# A helical minibinder against a Deinococcaceae VOC domain protein

The target is a VOC domain-containing protein from Deinococcaceae, possibly one domain of a longer chain.

Target sequence: MIVGLDHVQVCAPAGCEEAARTFFGTFLELPELRKPAPLRPHGGAWFGLPDGRQVHVGVEQAFAPARKAHPCLRCDDLEALTRRAEQFGVACEPDDRLEQRRVYLADPWGNRWEVVEGGHGSEVLLNDE

Starting binder, 81 residues: KLSQEEKKELLKSFAKEYYELAKELEENGYEKLAEASRIMAKLVEALYSEDNKEPPSEDIVENQRIQAKSFIRFMRGLIKQ

A model of the two together, with the target as the first chain:
């Protein structure tokens, strides 16, 4: 049975590796993971999250960013992230429509990333009244 | 709506911006990122190459505009640091 999310993947063009290390490694401060040897010729880069899940950047020929589909990350200090995005020149759009605060980032290839503020996720199940 | 010539001119302008960015990155010591920017330029050039039988669609041009805006903004932010 399914027991949880393992990782998310976004795509980028060939030659994306250094920009990925800069955005995910330097700007978001995520450690780079070593890819398994059989996958290294495919290019791209993998990054760890503090909870053991992962972000994968995969190479896609004729890449185009999705218009709406996007991953969501959790962060512990959204204001600090927003200031860091401004310092790095990362597009960052706040969205205060919901009780849980969030922003939307653009990565270097135009993929959309949602970031919500929270330490541990609260569980809200369908029909939980 | 854009004509096919207008679409090609926009794509050429994106490739030119990537090459100009590569020079800025190189001048600021970001040699690996400069190479990444040249690769982006070459990918765009393939879209309007004379060997490409399919003219670029409006969606292709818009996708390239989005990528160029995001990529260039991020890289120039690094240079300012």
């Amino acid at each position: 049975m399914i027991v949880g999310l393992d990782h998310v993947q976004v795509c980028a063009p060939a030659g994306c590796e250094e920009a990925a290390r800069t955005f995910f490694g330097t700007f978001l401060e995520l450690p780079e993971l070593r890819k398994p040897a059989p996958l290294r010729p495919h290019g791209g880069a993998w990054f760890g999250l503090p909870d053991g899940r992962q972000v994968h950047v995969g190479v896609e020929q004729a890449f185009a960013p999705a218009r709406k589909a996007h991953p969501c990350l959790r962060c512990d200090d959204l204001e600090a992230l927003t200031r860091r995005a401004e310092q790095f020149g990362v597009a960052c759009e706040p969205d205060d429509r919901l009780e849980q605060r969030r922003v939307y980032l653009a990565d270097p290839w135009g993929n959309r990333w949602e970031v919500v503020e929270g330490g541990h996720g609260s569980e809200v199940l369908l029909n939980d009244e | 709506k854009l004509s096919q010539e207008e679409k090609k001119e926009l794509l050429k302008s994106f490739a030119k911006e990537y090459y100009e960015l590569a020079k800025e990155l190189e001048e600021n010591g970001y040699e690996k990122l400069a190479e990444a920017s040249r690769i982006m330029a070459k990918l765009v050039e393939a879209l309007y190459s004379e060997d490409n039988k399919e003219p670029p669609s409006e969606d292709i041009v818009e996708n390239q505009r989005i990528q160029a805006k995001s990529f260039i903004r991020f890289m120039r932010g690094l240079i300012k640091q």

The target's site combines a helical face (E18, A19, T22, F23), a helix end running into a loop (Q87 to A91), and the stretches P13 to G15, F63 to R67 and A106 to G110. The binder meets it mainly with helices 2 and 3.

All structures and outcomes here come from computation, with no affinity measured. Each variant is compared with the template, the best design up to that point.

## 1. N63E and Q64E

In helix 3, binder N63 touches target A64 and hydrogen-bonds to target R67, while binder Q64 grazes target F63. With both swapped for glutamate, we get a far worse predicted binder. No reliable pose emerges. Acids might seem to suit a nearby arginine, so the contacts offer no simple explanation.

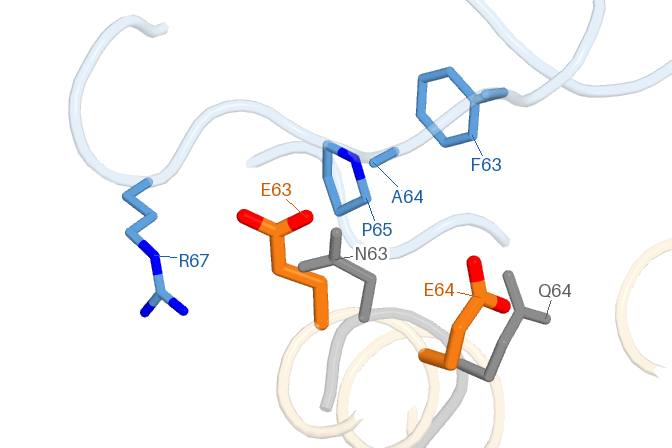
N63E and Q64E near target F63, A64, P65 and R67, with old side chains gray, new ones orange and target residues blue. In every panel, a dashed line is a polar contact in that particular model; the discussion ignores those that don't recur across predictions.

## 2. R73I and L78F

Binder R73 hydrogen-bonds to the target's G89 backbone and touches A91; binder L78 rests on target T22 and F88. When R73I and L78F are introduced, the modelled complex is about as tight, and the template stays. F78 keeps leucine's partners, while I73 loses the hydrogen bond and only brushes target F88 and G89. That bond looks dispensable, unless gains elsewhere compensate.

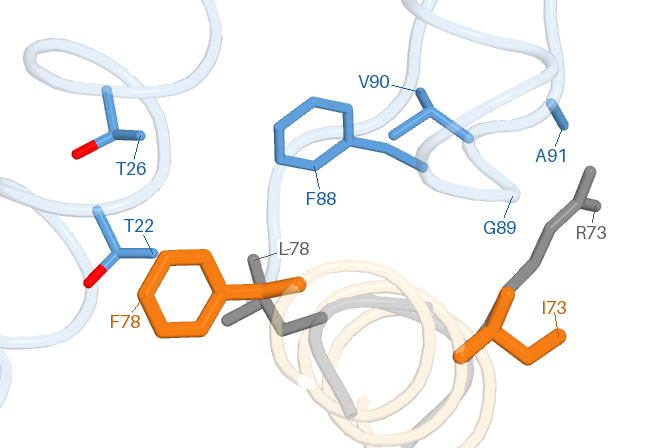
L78F and R73I beside target T22, F88, G89 and A91.

## 3. I66V and M75K

Binder I66 skims target P65, R67 and G110, and binder M75 lies against target A19. The predicted interaction suffers badly with this pair of swaps. The binder has no dependable placement. I suspect lysine, which brings charge to a nonpolar contact, but the valine is not tested separately.

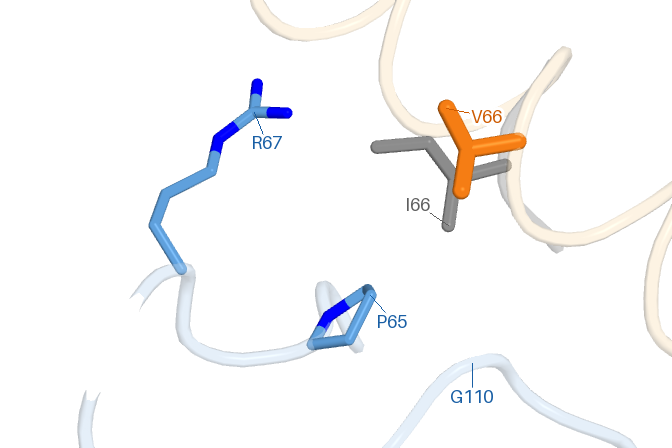
I66V laid onto the template's pose, near target P65, R67 and G110.

## 4. N63D and F71L

Binder N63 bonds to target R67, while binder F71 sits against target P108 and shares a backbone hydrogen bond with it. Aspartate and leucine here make a much poorer predicted binder. It fails to dock convincingly. An acid at 63 again accompanies a large loss, though leucine may also fit P108 poorly.

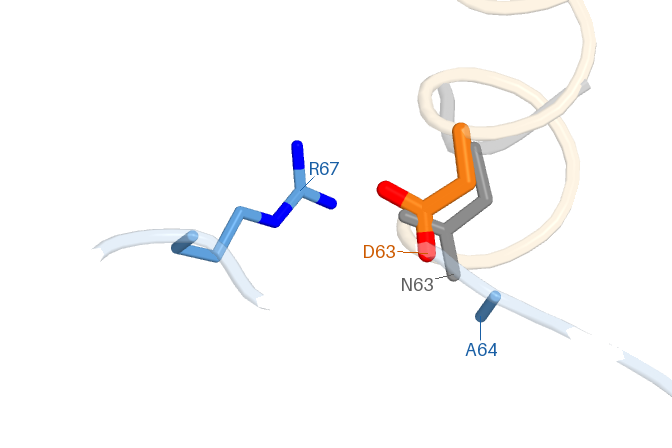
N63D laid onto the template's pose, near target A64 and R67.

## 5. L33A and A36G

In helix 2, binder L33 covers target E18 and A19, and binder A36 just reaches target G15. Once both are trimmed, the complex is predicted to be far weaker. Its pose is uncertain. Alanine removes hydrophobic surface and glycine tends to loosen a helix, so either could be responsible.

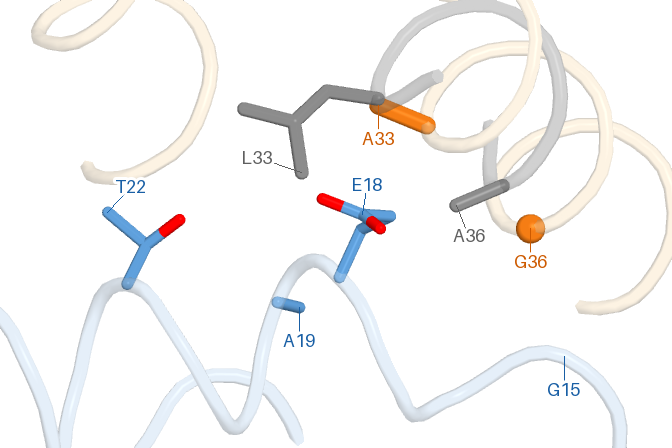
L33A and A36G near target G15, E18, A19 and T22.

## 6. I66L and F74Y

Binder I66 is peripheral, whereas binder F74 nestles among target T22, F23, V90 and P108. Binding of the I66L, F74Y variant is expected to suffer severely. No trustworthy pose is found. Tyrosine would push a hydroxyl into a largely nonpolar pocket, a plausible cause, although position 66 changes too.

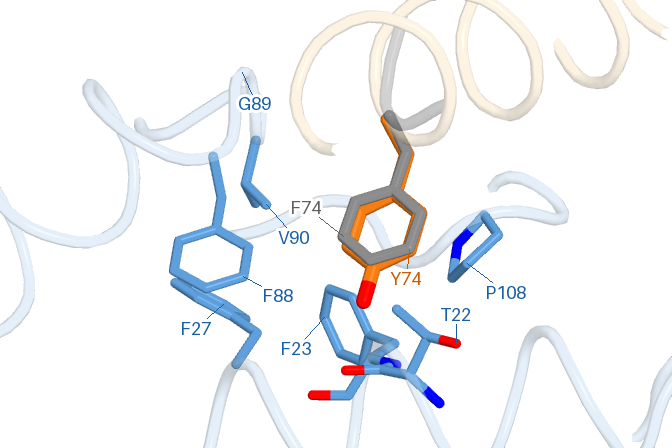
F74Y laid onto the template's pose, among target T22, F23, V90 and P108.

## 7. A36I and Q67L

Binder A36 lies near target G15. Binder Q67 hydrogen-bonds to the target's F63 backbone and touches F63, P65 and W109. Isoleucine and leucine give a far worse predicted binder. The model cannot settle on a pose. Leucine cannot make glutamine's hydrogen bond, and isoleucine may crowd the G15 loop.

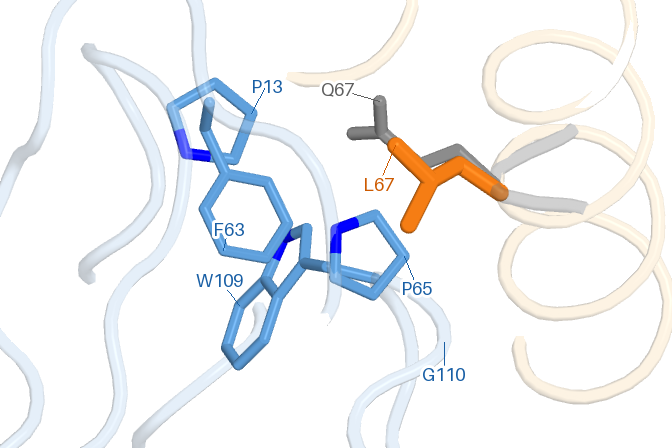
Q67L laid onto the template's pose, near target F63, P65 and W109.

## 8. L43Q and N63S

Binder L43 makes glancing contact with target P13 and A14; binder N63 touches target A64 and bonds to R67. With L43Q and N63S, the predicted complex is tighter, and this variant becomes the template.

Q43 hydrogen-bonds to the target's A14 backbone, and binder I39 now meets target G15. S63 keeps the A64 contact without the R67 bond. An amide probably suits this exposed loop backbone better than leucine, though the swaps' contributions cannot be separated.

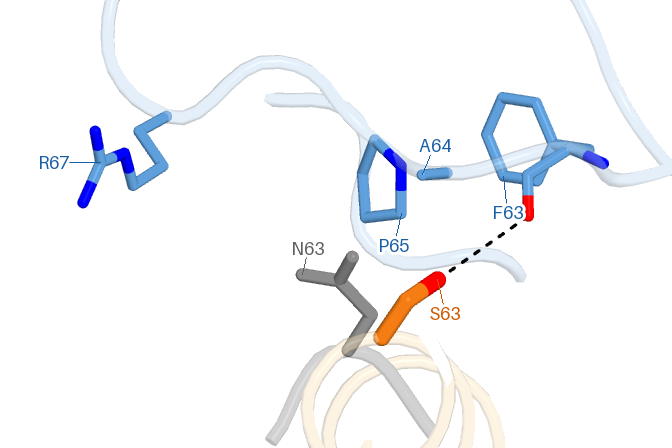
N63S beside target F63, A64, P65 and R67.

## 9. F74M and L78Q

Binder F74 fills the pocket lined by target F23 and V90, with binder L78 alongside on target T22 and F88. The modelled interaction suffers greatly from methionine and glutamine here. Both keep the same partners, though binder Q81 loses target F88. A flexible chain and a polar amide presumably cover this hydrophobic patch less well.

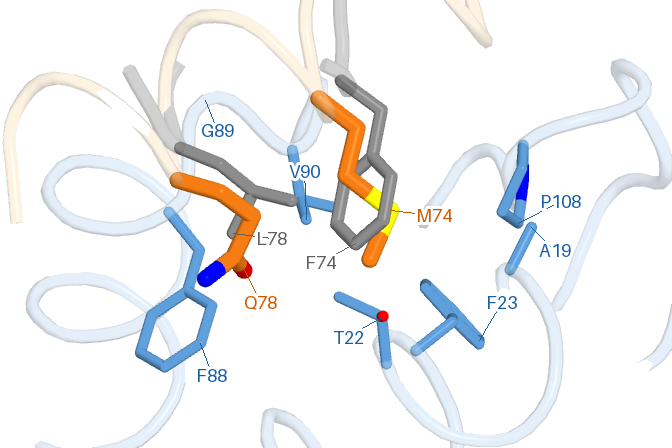
F74M and L78Q against target T22, F23, F88, V90 and P108.

## 10. L33I and M40F

Binder L33 contacts target E18 and A19, and binder M40 leans on target P13. These swaps yield a much worse predicted binder. I33 only grazes target E18 and T22, while F40 reaches both P13 and G15, and binder I39 loses G15. Isoleucine's branching may spoil the fit, or the ring may displace its neighbour.

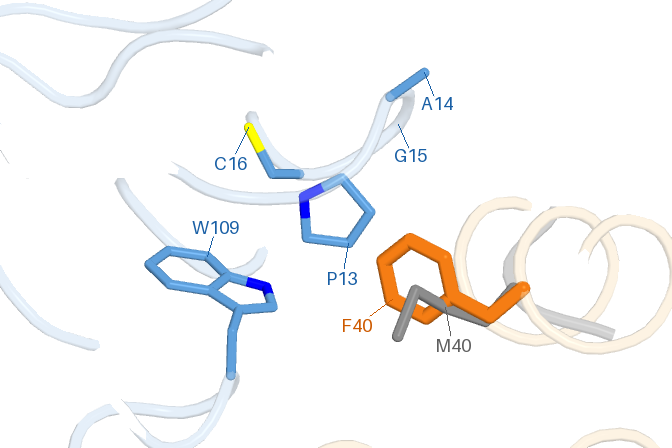
M40F beside target P13, A14 and G15.

## 11. F71M and R73Q

Binder F71 lies on target P108, and binder R73 bonds to target G89 and touches A91. When methionine and glutamine replace them, predicted binding is essentially no different, so neither is kept. Both hydrogen bonds survive; M71 adds target A19 and W109, while Q73 gives up A91. Neither the ring nor the charge seems essential.

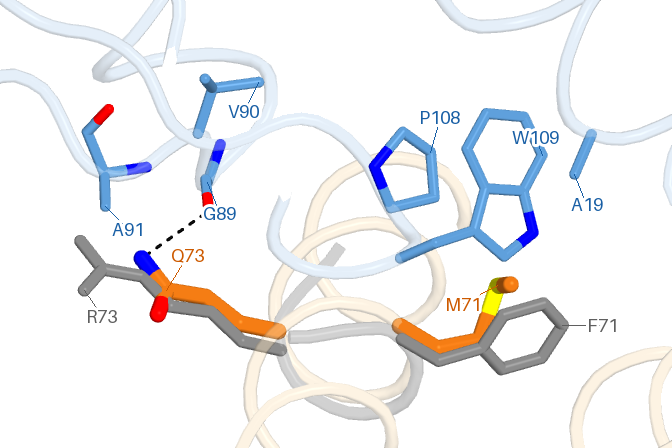
F71M and R73Q near target A19, G89, P108 and W109.

## 12. K7M and S70N

Binder K7, in helix 1, has no lasting target contact, and binder S70 touches target P108. The predicted interaction benefits from K7M and S70N, and both enter the template.

N70 extends to target G110 while keeping P108, and M7 stays off the interface. Fuller coverage of this turn is the likelier reason, but an indirect effect of M7 remains possible.

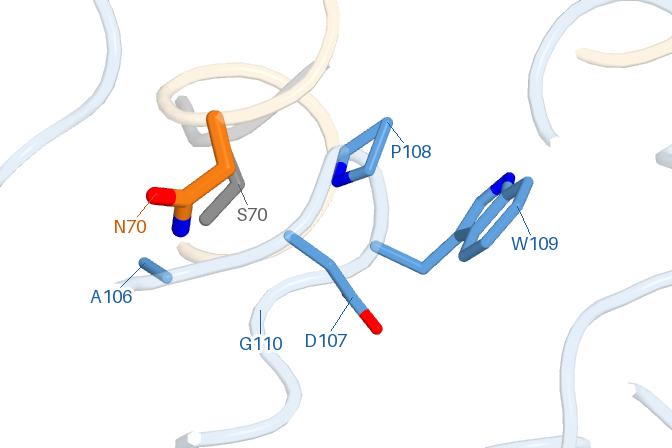
S70N beside target A106 to G110.

## 13. S63A and L78W

Binder S63 touches target A64, and binder L78 touches target T22 and F88. Alanine and tryptophan make a worse predicted binder. Both retain those contacts and W78 adds target T26, but binder I39 slips off target G15. The bulky indole may shift the binder, or serine's hydroxyl may be missed.

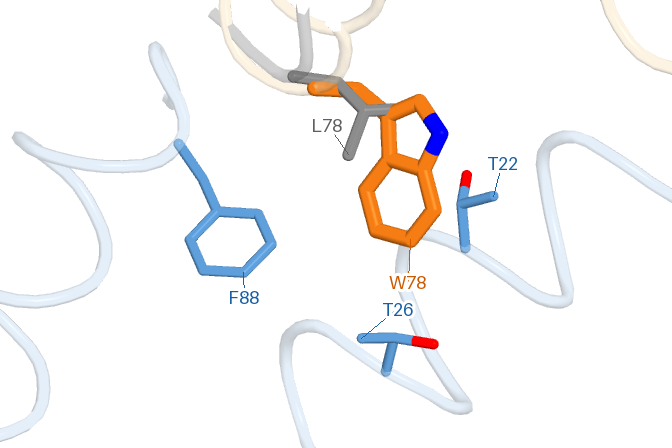
L78W against target T22, T26 and F88.

## 14. N70H and L78F

Binder N70 spans target P108 and G110, while binder L78 lies on target T22 and F88. With histidine and phenylalanine in place, the computed complex is about equally tight, and the template stands. H70 adds target A106, and F78 keeps leucine's partners. Gains and losses elsewhere may cancel. Phenylalanine again appears tolerable at 78.

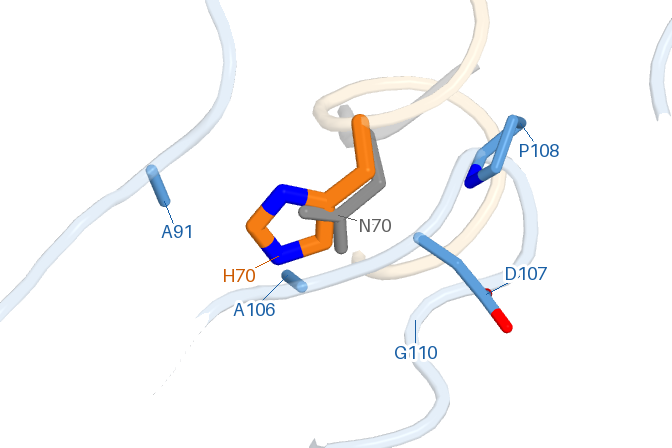
N70H near target A106, P108 and G110.

## 15. L33F and Q81W

Binder L33 sits on target E18 and A19. The binder's terminal Q81 hydrogen-bonds to the target's Q87 backbone and touches F88. Predicted binding suffers heavily with aromatics at both positions. F33 keeps its partners, and W81 keeps the bond but trades F88 for Q87. Binder Q43 loses its bond to target A14 and binder I39 leaves G15, suggesting that helix 2 is nudged out of place.

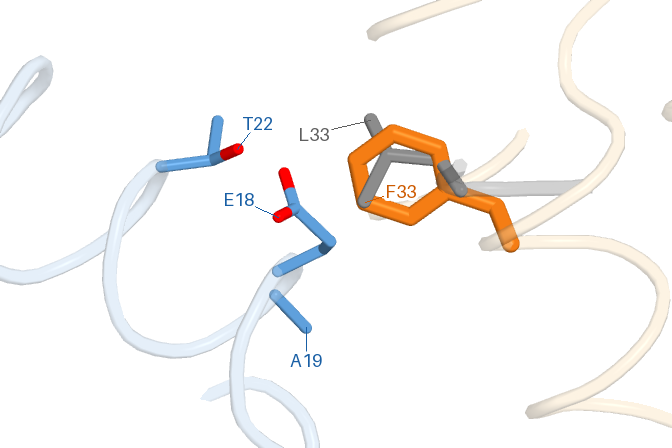
L33F beside target E18, A19 and T22.

## 16. K32G and Q67E

Binder K32 lies along target E18, and binder Q67 bonds to the target's F63 backbone. Glycine and glutamate produce a far worse predicted binder. No credible pose remains. Glutamate, like leucine earlier, lacks the amide's hydrogen-bond donor, while glycine removes a positive charge near E18 and may destabilize helix 2.

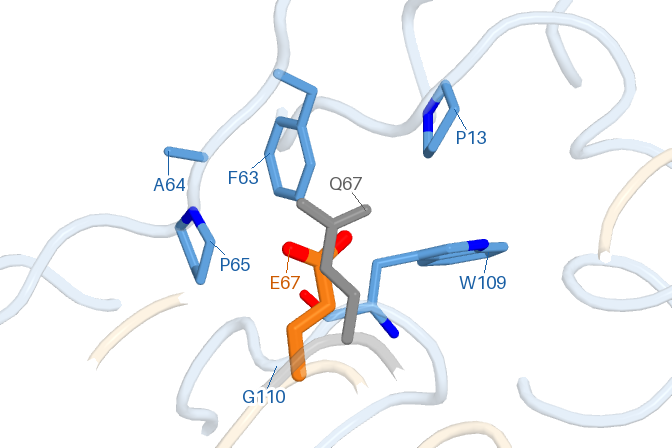
Q67E near target F63, P65 and W109.

## 17. K32L and Q81H

Binder K32 contacts target E18, and binder Q81 engages target Q87 and F88. When leucine and histidine are introduced, the modelled complex is weaker. L32 still touches E18 and H81 still touches F88, but the Q87 hydrogen bond disappears. Losing either that bond or the charge complementing E18 could explain it.

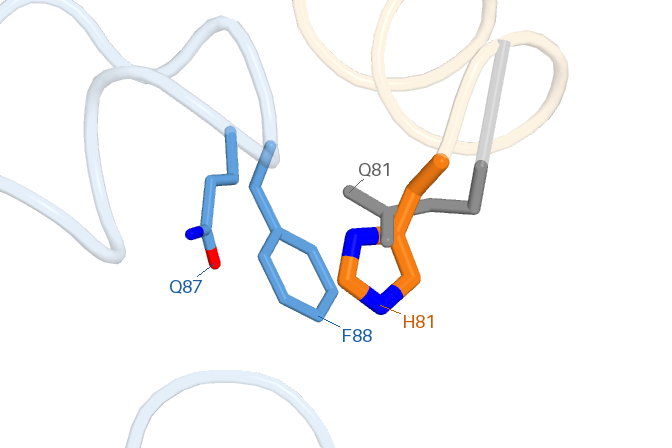
Q81H beside target Q87 and F88.

## 18. L33M and Q81M

Binder L33 rests on target E18 and A19, while binder Q81 bonds to target Q87. The predicted interaction suffers sharply with methionine at both. M33 keeps leucine's partners and M81 touches target F88, but the Q87 bond goes. So do the contacts of binder I39, Q43 and S63 with target G15, A14 and A64, hinting at a wider shift.

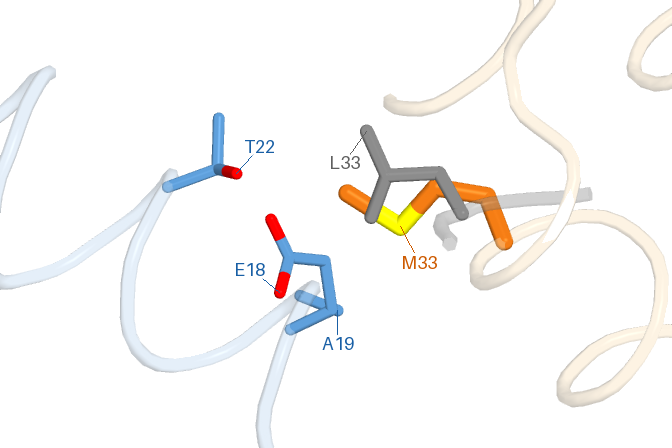
L33M beside target E18, A19 and T22.

## 19. I39V and I66P

Binder I39 meets target G15, and binder I66 brushes target P65 and G110. Valine and proline give a far worse predicted binder. V39 only skims target A14, while P66 contacts target P65. Proline probably distorts helix 3, and the shorter valine may fall short of G15.

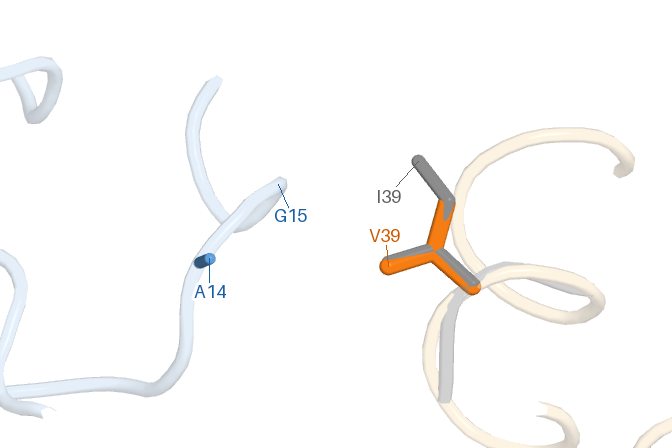
I39V near target A14 and G15.

## The resulting design

The best design is variant 12, carrying K7M, L43Q, N63S and S70N. It is predicted to bind better than the start, with a confidently modelled interface that includes a salt bridge from binder D59 to target R67.

Final sequence: KLSQEEMKELLKSFAKEYYELAKELEENGYEKLAEASRIMAKQVEALYSEDNKEPPSEDIVESQRIQAKNFIRFMRGLIKQ

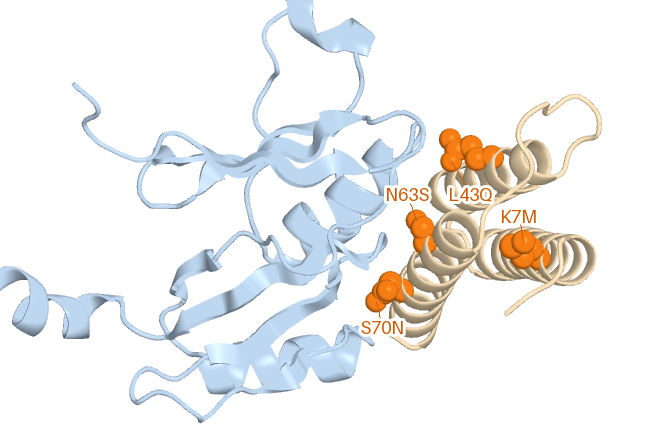
The final complex, with the target pale blue, the binder pale orange and side chains that differ from the start as orange spheres.

## What this target wants

Because the swaps come in pairs, preferences at single positions are inferences. The predictions favor a hydrophobic centre on the binder: phenylalanine at 74 in the target's F23 and V90 pocket, methionine at 75 on A19, leucine or phenylalanine at 78 on F88, and phenylalanine or methionine at 71 on P108. On helix 2 they favor leucine at 33, with I39 and M40 against the target's P13 to G15 loop.

Around that centre, they favor binder glutamines at 43, 67 and 81, bonding to the backbone of target A14, F63 and Q87. Lysine suits binder position 32, serine 63, and asparagine or histidine 70, while 73 is permissive.

The predictions argue against acids at binder 63 or 67, added polarity at 74, 75 or 78, replacing L33, A36 or I66, and glycine or proline within the interface helices. Extra bulk alone brings no predicted gain, and several weaker variants loosen helix 2's hold on target A14 and G15.